Nanobody variants against a DUF6915 domain-containing protein

The nanobody covered a mostly helical surface of its target, a DUF6915 domain-containing protein from Sphingomonadales, where a cluster of acidic side chains lay beside a hydrophobic patch. All structures and all gains or losses in binding described here were computed, and none was checked by experiment.

Target sequence: MSHCYYHALSSVKRWGGEAEDYLPLHQWFDESKKIVADPRHRSLRHHAEGIFMLETVFGVTIRNADGRDIPVRLIGEQHVQEDLGRIPSFADWARLIQPMPWILRGNPAGSPGLDPDVENMCRVAPATQL

Starting nanobody (VHH): AVQLQASGGGFVQPGGSLRLSCAASGFLPYAGRRGWFRQAPGKEREFVSAIGLYSGSTYYADSVKGRFTISRDNSKNTVYLQMNSLRAEDTATYYCAAGWRLSGLDSPRNVYWGQGTQVTVSS

In silico complex, binder last:
Amino acid sequence: MSHCYYHALSSVKRWGGEAEDYLPLHQWFDESKKIVADPRHRSLRHHAEGIFMLETVFGVTIRNADGRDIPVRLIGEQHVQEDLGRIPSFADWARLIQPMPWILRGNPAGSPGLDPDVENMCRVAPATQL
Amino acid sequence: AVQLQASGGGFVQPGGSLRLSCAASGFLPYAGRRGWFRQAPGKEREFVSAIGLYSGSTYYADSVKGRFTISRDNSKNTVYLQMNSLRAEDTATYYCAAGWRLSGLDSPRNVYWGQGTQVTVSS
């Protein structure tokens, strides 16, 4: 039985409608199998930020066949929870990546004297503000 | 390549019946519904009917409800449109489609279209 179909049936049990309403959303999570053919492909989309990405692809809500508006966030949370037993952040996944020299490029340690105004122009908001 | 093969069109008198078939071959990602649309000369393509391949749920345009019946045979990857009590206004090219929603005013994603089959209802 297809993994995505199991998730779609589970969505129907939760919110009604038909499996066809949910199947594309669940398939989207697993499309990274085309890049990595083992469960590590989940590092690309199975996380809280991946659920945000799902909303940018499918919208904030979808309307099921029963005419109900279902928050896409809830469908994304269902998928990740069913696959991993938790909803990690991307930061949780990233902690498993070794800090190789090429990852650290452009972040020199011990470089005093950088213009603070330049650094402030490129400052990225903390992840919790996403 | 993905193919949707529509067949079963023809000429029929008013009140008659026809049965359209649509056989699918190849991979159709995200297309959990099958449907029929039609287009008469000089008019826009309009929704006729759709069916969910997994749920079996059916949908009909008001203009055909009660006269047309959509069905599926998953073992043959084929859907059928039984058209009864045909009228002159049913004259059109009928197109088989596969997609996510296929019903109502939705802007369907990943819609795949078959070749048309002509249905002509005339005295």

Residues are numbered sequentially along each chain, without an antibody numbering scheme. The target's acidic cluster consisted of E18, in a loop, and the helical E20 and D21. Binder R33 in CDR1 lay against all three, while CDR2 hydrogen-bonded to target E18 and E20. Binder W100 in CDR3 covered the hydrophobic patch formed by target P24, L25, F58 and the strand residue I62. Each mutant was made from, and compared with, the template, meaning the best design up to that point. All mutations were in the binder.

1. R109->L was computed to be strongly unfavorable. In the starting design, this CDR3 arginine hydrogen-bonded to the backbone of target V57. A leucine side chain cannot make that bond and carries no charge, either of which may have mattered, but the mutant could not be placed reliably on the target.

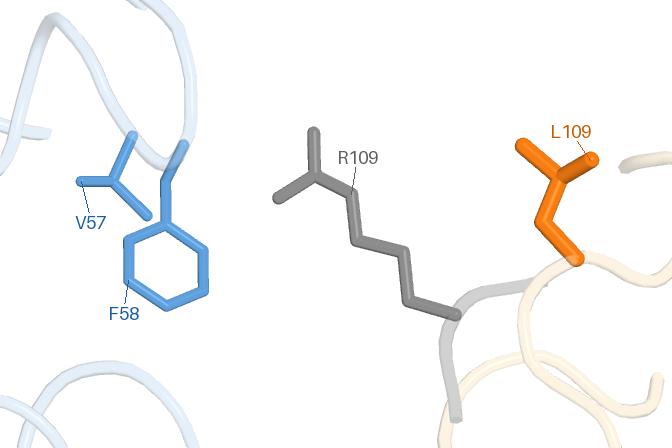
R109->L laid onto the earlier design's pose, with the old side chain in gray, the new one in orange and target V57 and F58 in blue. Only one of the repeated predictions is pictured each time, with dashes for its possible hydrogen bonds; the text counts only contacts that most of the models share.

2. For W100->R, the computed effect was also highly unfavorable. Tryptophan had packed against target P24, L25, F58 and I62 while hydrogen-bonding to the backbone of E20 and D21. No dependable binding mode emerged with arginine. Although it can donate hydrogen bonds, its flexible, charged side chain was probably a poor substitute for a broad ring on a hydrophobic surface.

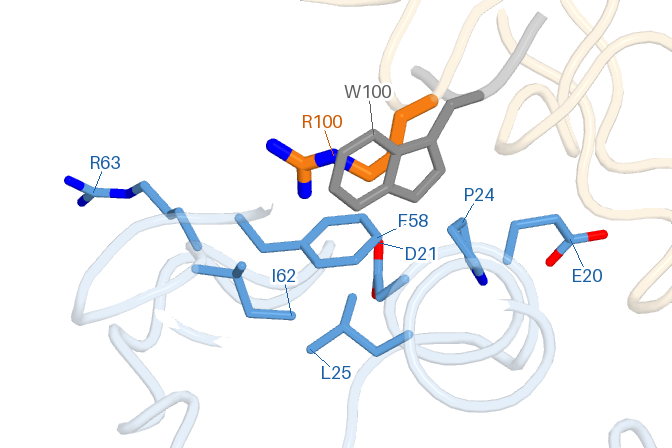
W100->R with target E20, D21, P24, L25, F58, I62 and R63.

3. R33->K, in CDR1, was computed to be very unfavorable. Arginine had formed salt bridges with target E18 and D21 and rested against E20, whereas the lysine mutant's placement was uncertain. Because the positive charge was preserved, the result suggested that the site also called for the reach and forked shape of the guanidinium group, which can span neighboring carboxylates.

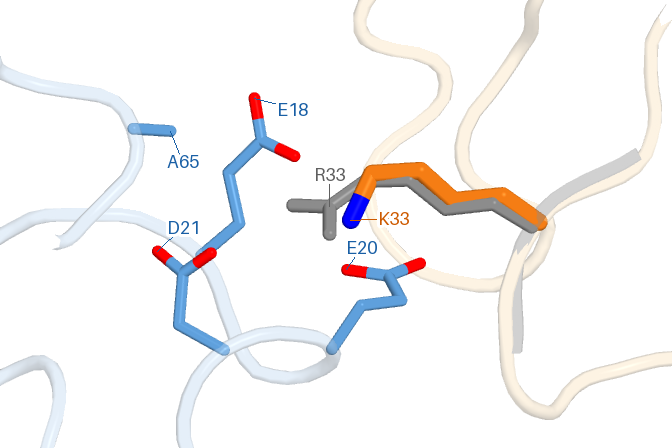
R33->K laid onto the earlier design's pose, beside target E18, E20, D21 and A65.

4. The computed effect of G32->T was favorable. Glycine at this CDR1 position had only grazed target E20. Threonine hydrogen-bonded to the E20 backbone and packed against target E20, L23 and P24, although binder S55 stopped packing on target E18. With both a hydroxyl and a methyl group, threonine appeared to fill a small, partly polar gap against the helix. This mutant became the template.

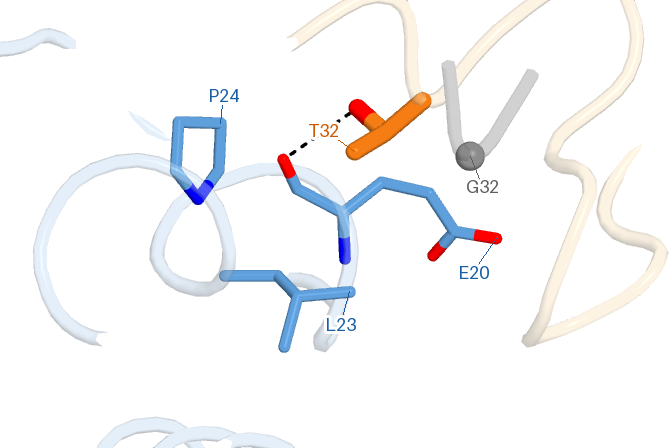
G32->T with target E20, L23 and P24.

5. Together, R33->G/W100->Y were computed to be strongly unfavorable. Glycine removed the side chain that had bridged target E18 and D21, and tyrosine put a smaller ring where tryptophan had covered the hydrophobic patch. The resulting complex was too uncertain for new contacts to be read, and the loss could not be divided between the mutations.

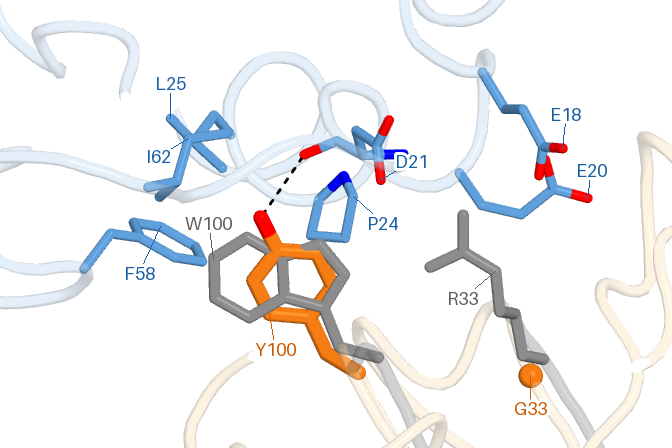
R33->G/W100->Y with target E18, E20, D21, P24, L25, F58 and I62.

6. W100->N was computed to be unfavorable. Asparagine made only glancing contact with target P24, losing tryptophan's packing across the patch and its hydrogen bonds to the backbone of target E20 and D21. A short polar side chain apparently lacked both the reach and the nonpolar area for this position.

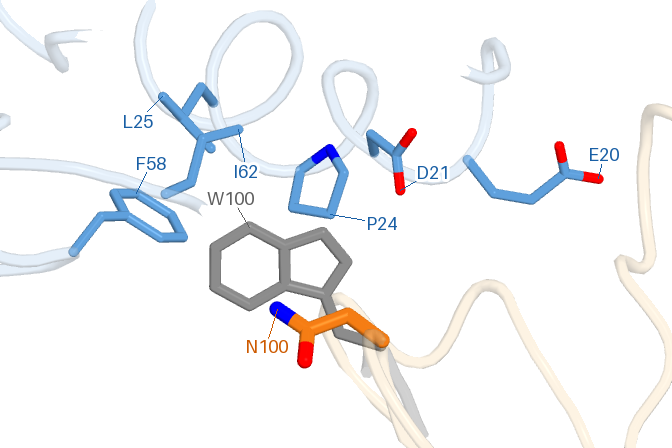
W100->N among target E20, D21, P24, L25, F58 and I62.

7. At the next CDR3 position, R101->L was computed to be favorable. Arginine had merely brushed target I62 and R63, while leucine settled against target D21 and I62. The gain plausibly came from extending the nonpolar contact beside binder W100, and perhaps from removing a positive charge near target R63. The template now carried T32 and L101.

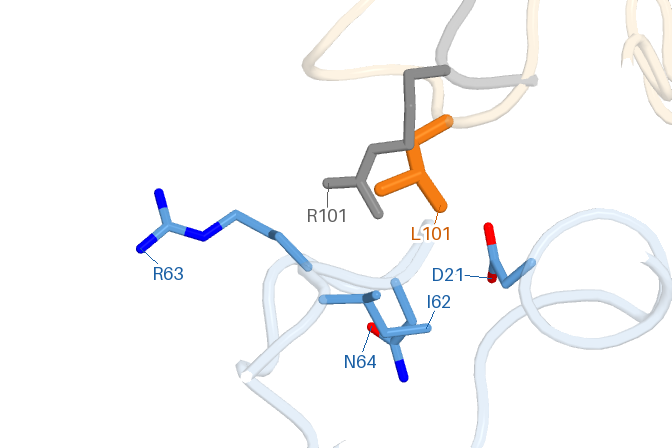
R101->L with target D21, I62, R63 and N64.

8. An unfavorable change was computed for W100->I. Isoleucine kept the packing on target P24 but none of tryptophan's other contacts. Binder L105 came to rest on target F58 and I62, while binder L101 lost its hold on target D21 and I62. Hydrophobic character alone thus seemed insufficient: the indole ring offered breadth and a hydrogen-bond donor, and may also have positioned its neighbor.

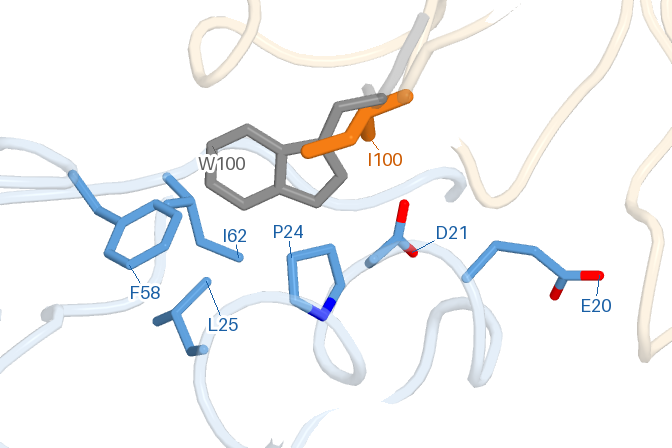
W100->I with target E20, D21, P24, L25, F58 and I62.

9. The CDR2 pair S55->Y/Y59->D was computed to be unfavorable. The new Y55 packed against target L9, E18 and A19 and kept its backbone hydrogen bond to E20, but serine's side-chain bond to E20 was gone. Binder Y59 had hydrogen-bonded to and packed on target E18, whereas D59 made no lasting contact. Lost hydrogen bonds or added negative charge near the acidic cluster may have outweighed the new packing, though neither mutation was tested alone.

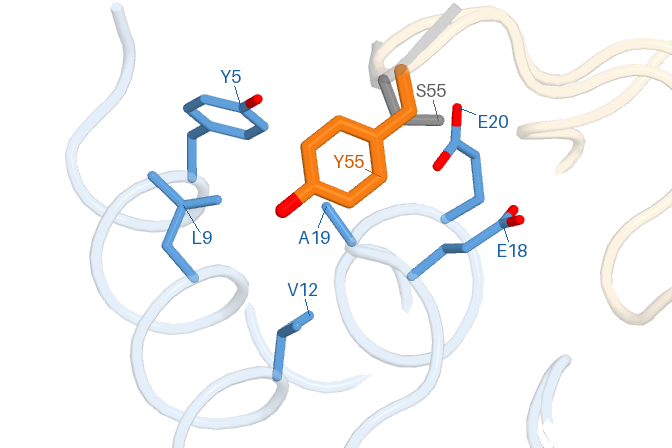
S55->Y with target Y5, L9, V12, E18, A19 and E20.

10. R33->Y was computed to be unfavorable by a wide margin. Tyrosine still lay against target E20 and hydrogen-bonded to D21, but the salt bridges to E18 and D21 disappeared. Packing was also lost between binder Y59 and target E18, and between binder L101 and target D21 and I62. A neutral donor apparently could not replace arginine, which may have helped to organize the surrounding contacts.

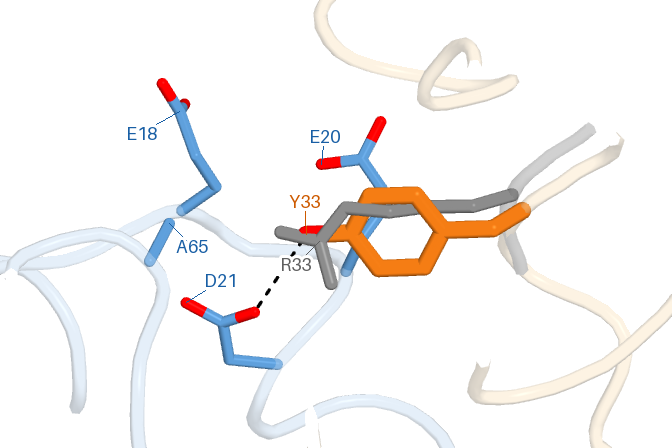
R33->Y with target E18, E20, D21 and A65.

11. With L101->E, the computed outcome was unfavorable. Leucine's packing on target D21 and I62 was lost, and glutamate found no stable partner. A carboxylate was probably ill suited to lie between an aspartate and an isoleucine. Leucine had now outranked side chains of either charge at this position.

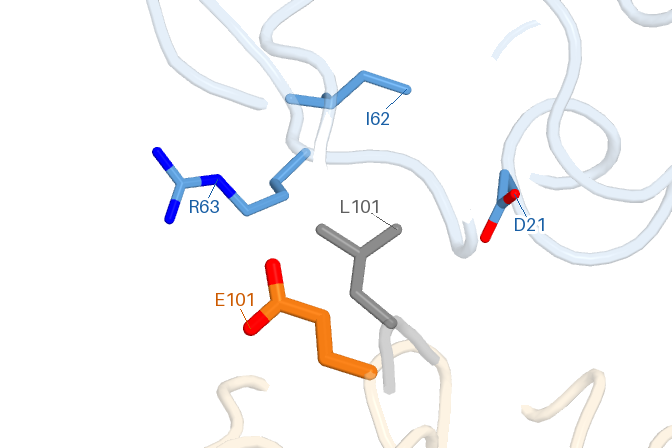
L101->E beside target D21, I62 and R63.

12. R33->W was computed to be highly unfavorable. The mutant gave no trustworthy arrangement on the target, so the contacts of the new tryptophan were unknown. Its bulky, neutral ring could not reproduce arginine's salt bridges to target E18 and D21, a likely reason for the loss.

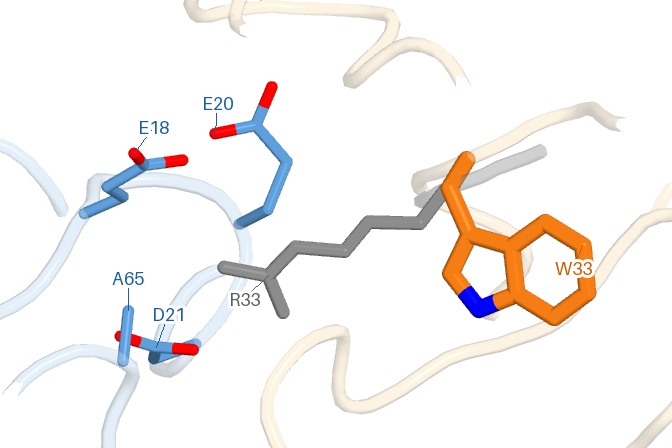
R33->W with target E18, E20, D21 and A65.

13. A large unfavorable effect was computed for R33->Y/Y59->G. Y33 again packed on target E20 and hydrogen-bonded to D21 without the salt bridges, and G59 gave up tyrosine's contacts with target E18. Binder W100 also lost its bond to the target E20 backbone. Contacts gained elsewhere did not compensate: binder S57 packed on target E18, and binder R109 packed on target F58 and recovered its bond to the V57 backbone, which had lapsed in the template. Since R33->Y alone had already been very costly, the share due to Y59->G was unclear.

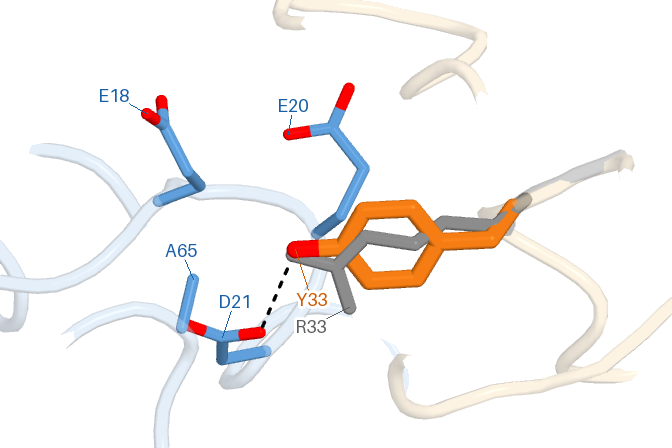
R33->Y in the double mutant, with target E18, E20, D21 and A65.

14. R33->H was computed to be strongly unfavorable, and the complex could not be modelled with confidence. Histidine is shorter than arginine and mostly uncharged at neutral pH, so it was unlikely to bridge target E18 and D21. Like the other replacements here, it pointed to a need for arginine's charge and geometry together.

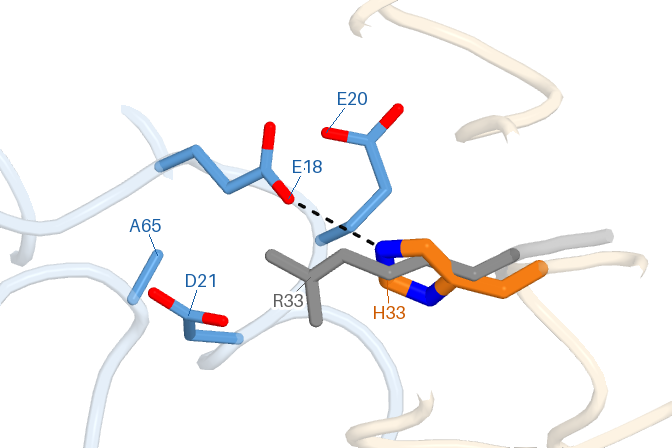
R33->H near target E18, E20, D21 and A65.

15. For L53->F/G56->F in CDR2, the computed result was very unfavorable. Position 53 kept its backbone hydrogen bond to target E20, and position 56 still only skimmed that residue, so the contacts did not explain the loss. The added rings may have crowded the loop, or its turn may have depended on glycine's flexibility.

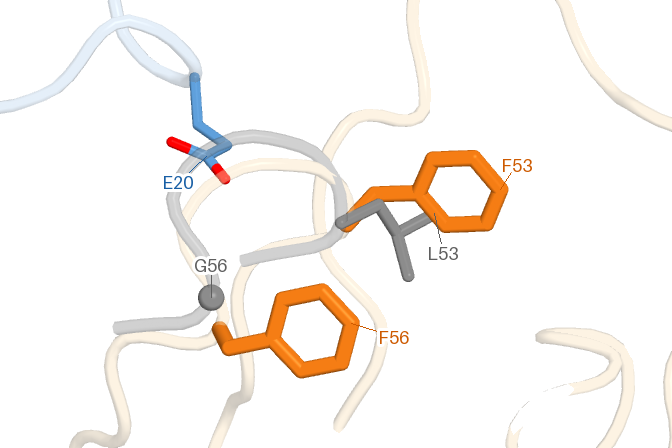
L53->F/G56->F with target E20.

16. G104->D/D106->R, in CDR3, was computed to be favorable. Neither position made sustained contact with the target before or after, leaving no direct explanation at the interface. The pair may have altered the loop's conformation, or its net gain in positive charge may have suited the acidic surface, but neither mutation could be credited separately. Both joined T32 and L101 in the template.

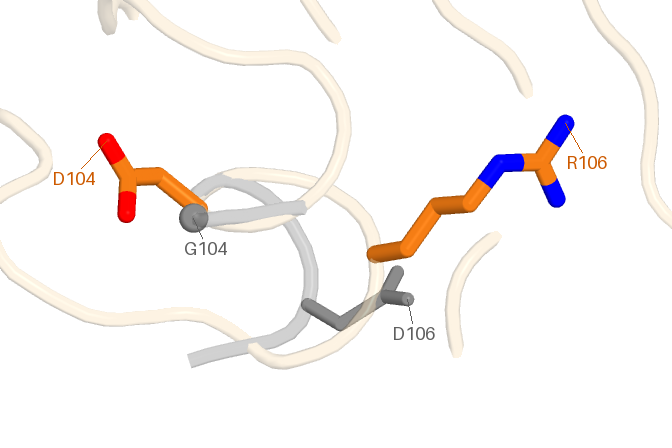
G104->D/D106->R, with no target residue close enough to be drawn.

17. S55->G/L101->V was computed to be strongly unfavorable. Glycine kept the backbone hydrogen bond to target E20 but lacked the one made by serine's hydroxyl. Valine, shorter than leucine, no longer held against target D21 and I62. Binder R106 also came close to target R63, a like charge. Any of these changes could have contributed, and the template was retained.

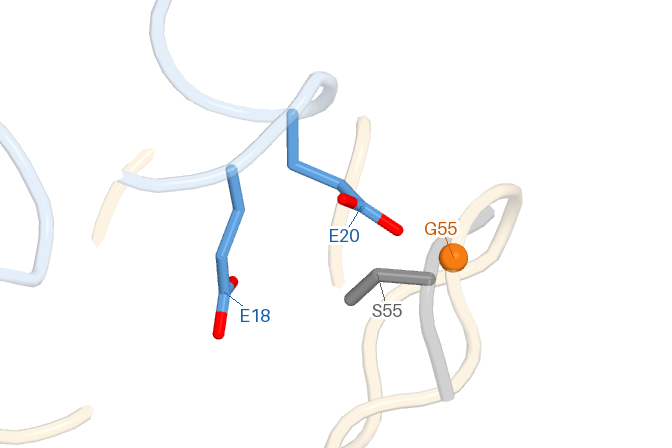
S55->G with target E18 and E20.

The best design overall was mutant 16, which carried G32->T/R101->L/G104->D/D106->R relative to the start. Its binding was computed to be far more favorable than that of the starting nanobody, and its interface was modelled with confidence.

Final sequence: AVQLQASGGGFVQPGGSLRLSCAASGFLPYATRRGWFRQAPGKEREFVSAIGLYSGSTYYADSVKGRFTISRDNSKNTVYLQMNSLRAEDTATYYCAAGWLLSDLRSPRNVYWGQGTQVTVSS

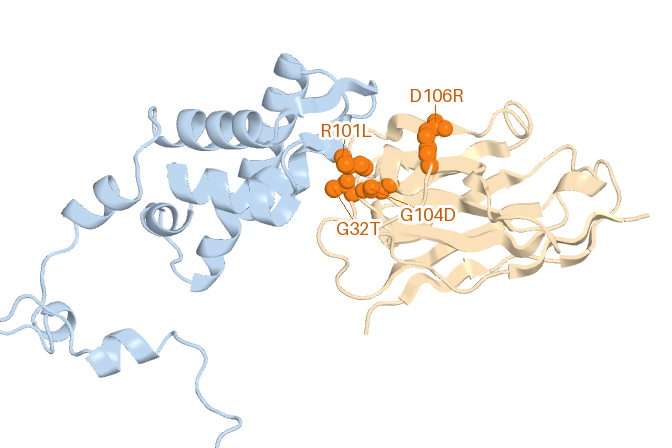
The whole final complex, with the target in pale blue, the binder in pale orange and the side chains that differ from the start as orange spheres.

The predictions favored a binder anchored by R33 and W100. Position 33 called for arginine, bridging target E18 and D21, and even lysine fell far short. Position 100 called for tryptophan, which covered target P24, L25, F58 and I62 while hydrogen-bonding to the helix backbone. Next to these anchors, predicted binding improved with side chains that turned marginal contacts into close ones: a small, partly polar threonine at 32 and a nonpolar leucine at 101.

Around this core, the favored design kept hydroxyl-bearing side chains in CDR2, with S55 bonded to target E20 and with S57 and Y59 bonded to target E18. The backbone of binder residues 53 to 55 also engaged target E20. The binder's Y30 and Y54 added aromatic packing, but were never varied. Binder D104 and R106 were favored as a pair without steady target contact, and R109 was preferred to leucine in the starting design, although its contact was absent from the final interface.

The predictions argued against replacing R33 or W100 and against a charged residue at 101. On the weaker evidence of paired mutations, they also argued against giving up S55 or Y59, shortening L101, or placing bulky rings at both 53 and 56.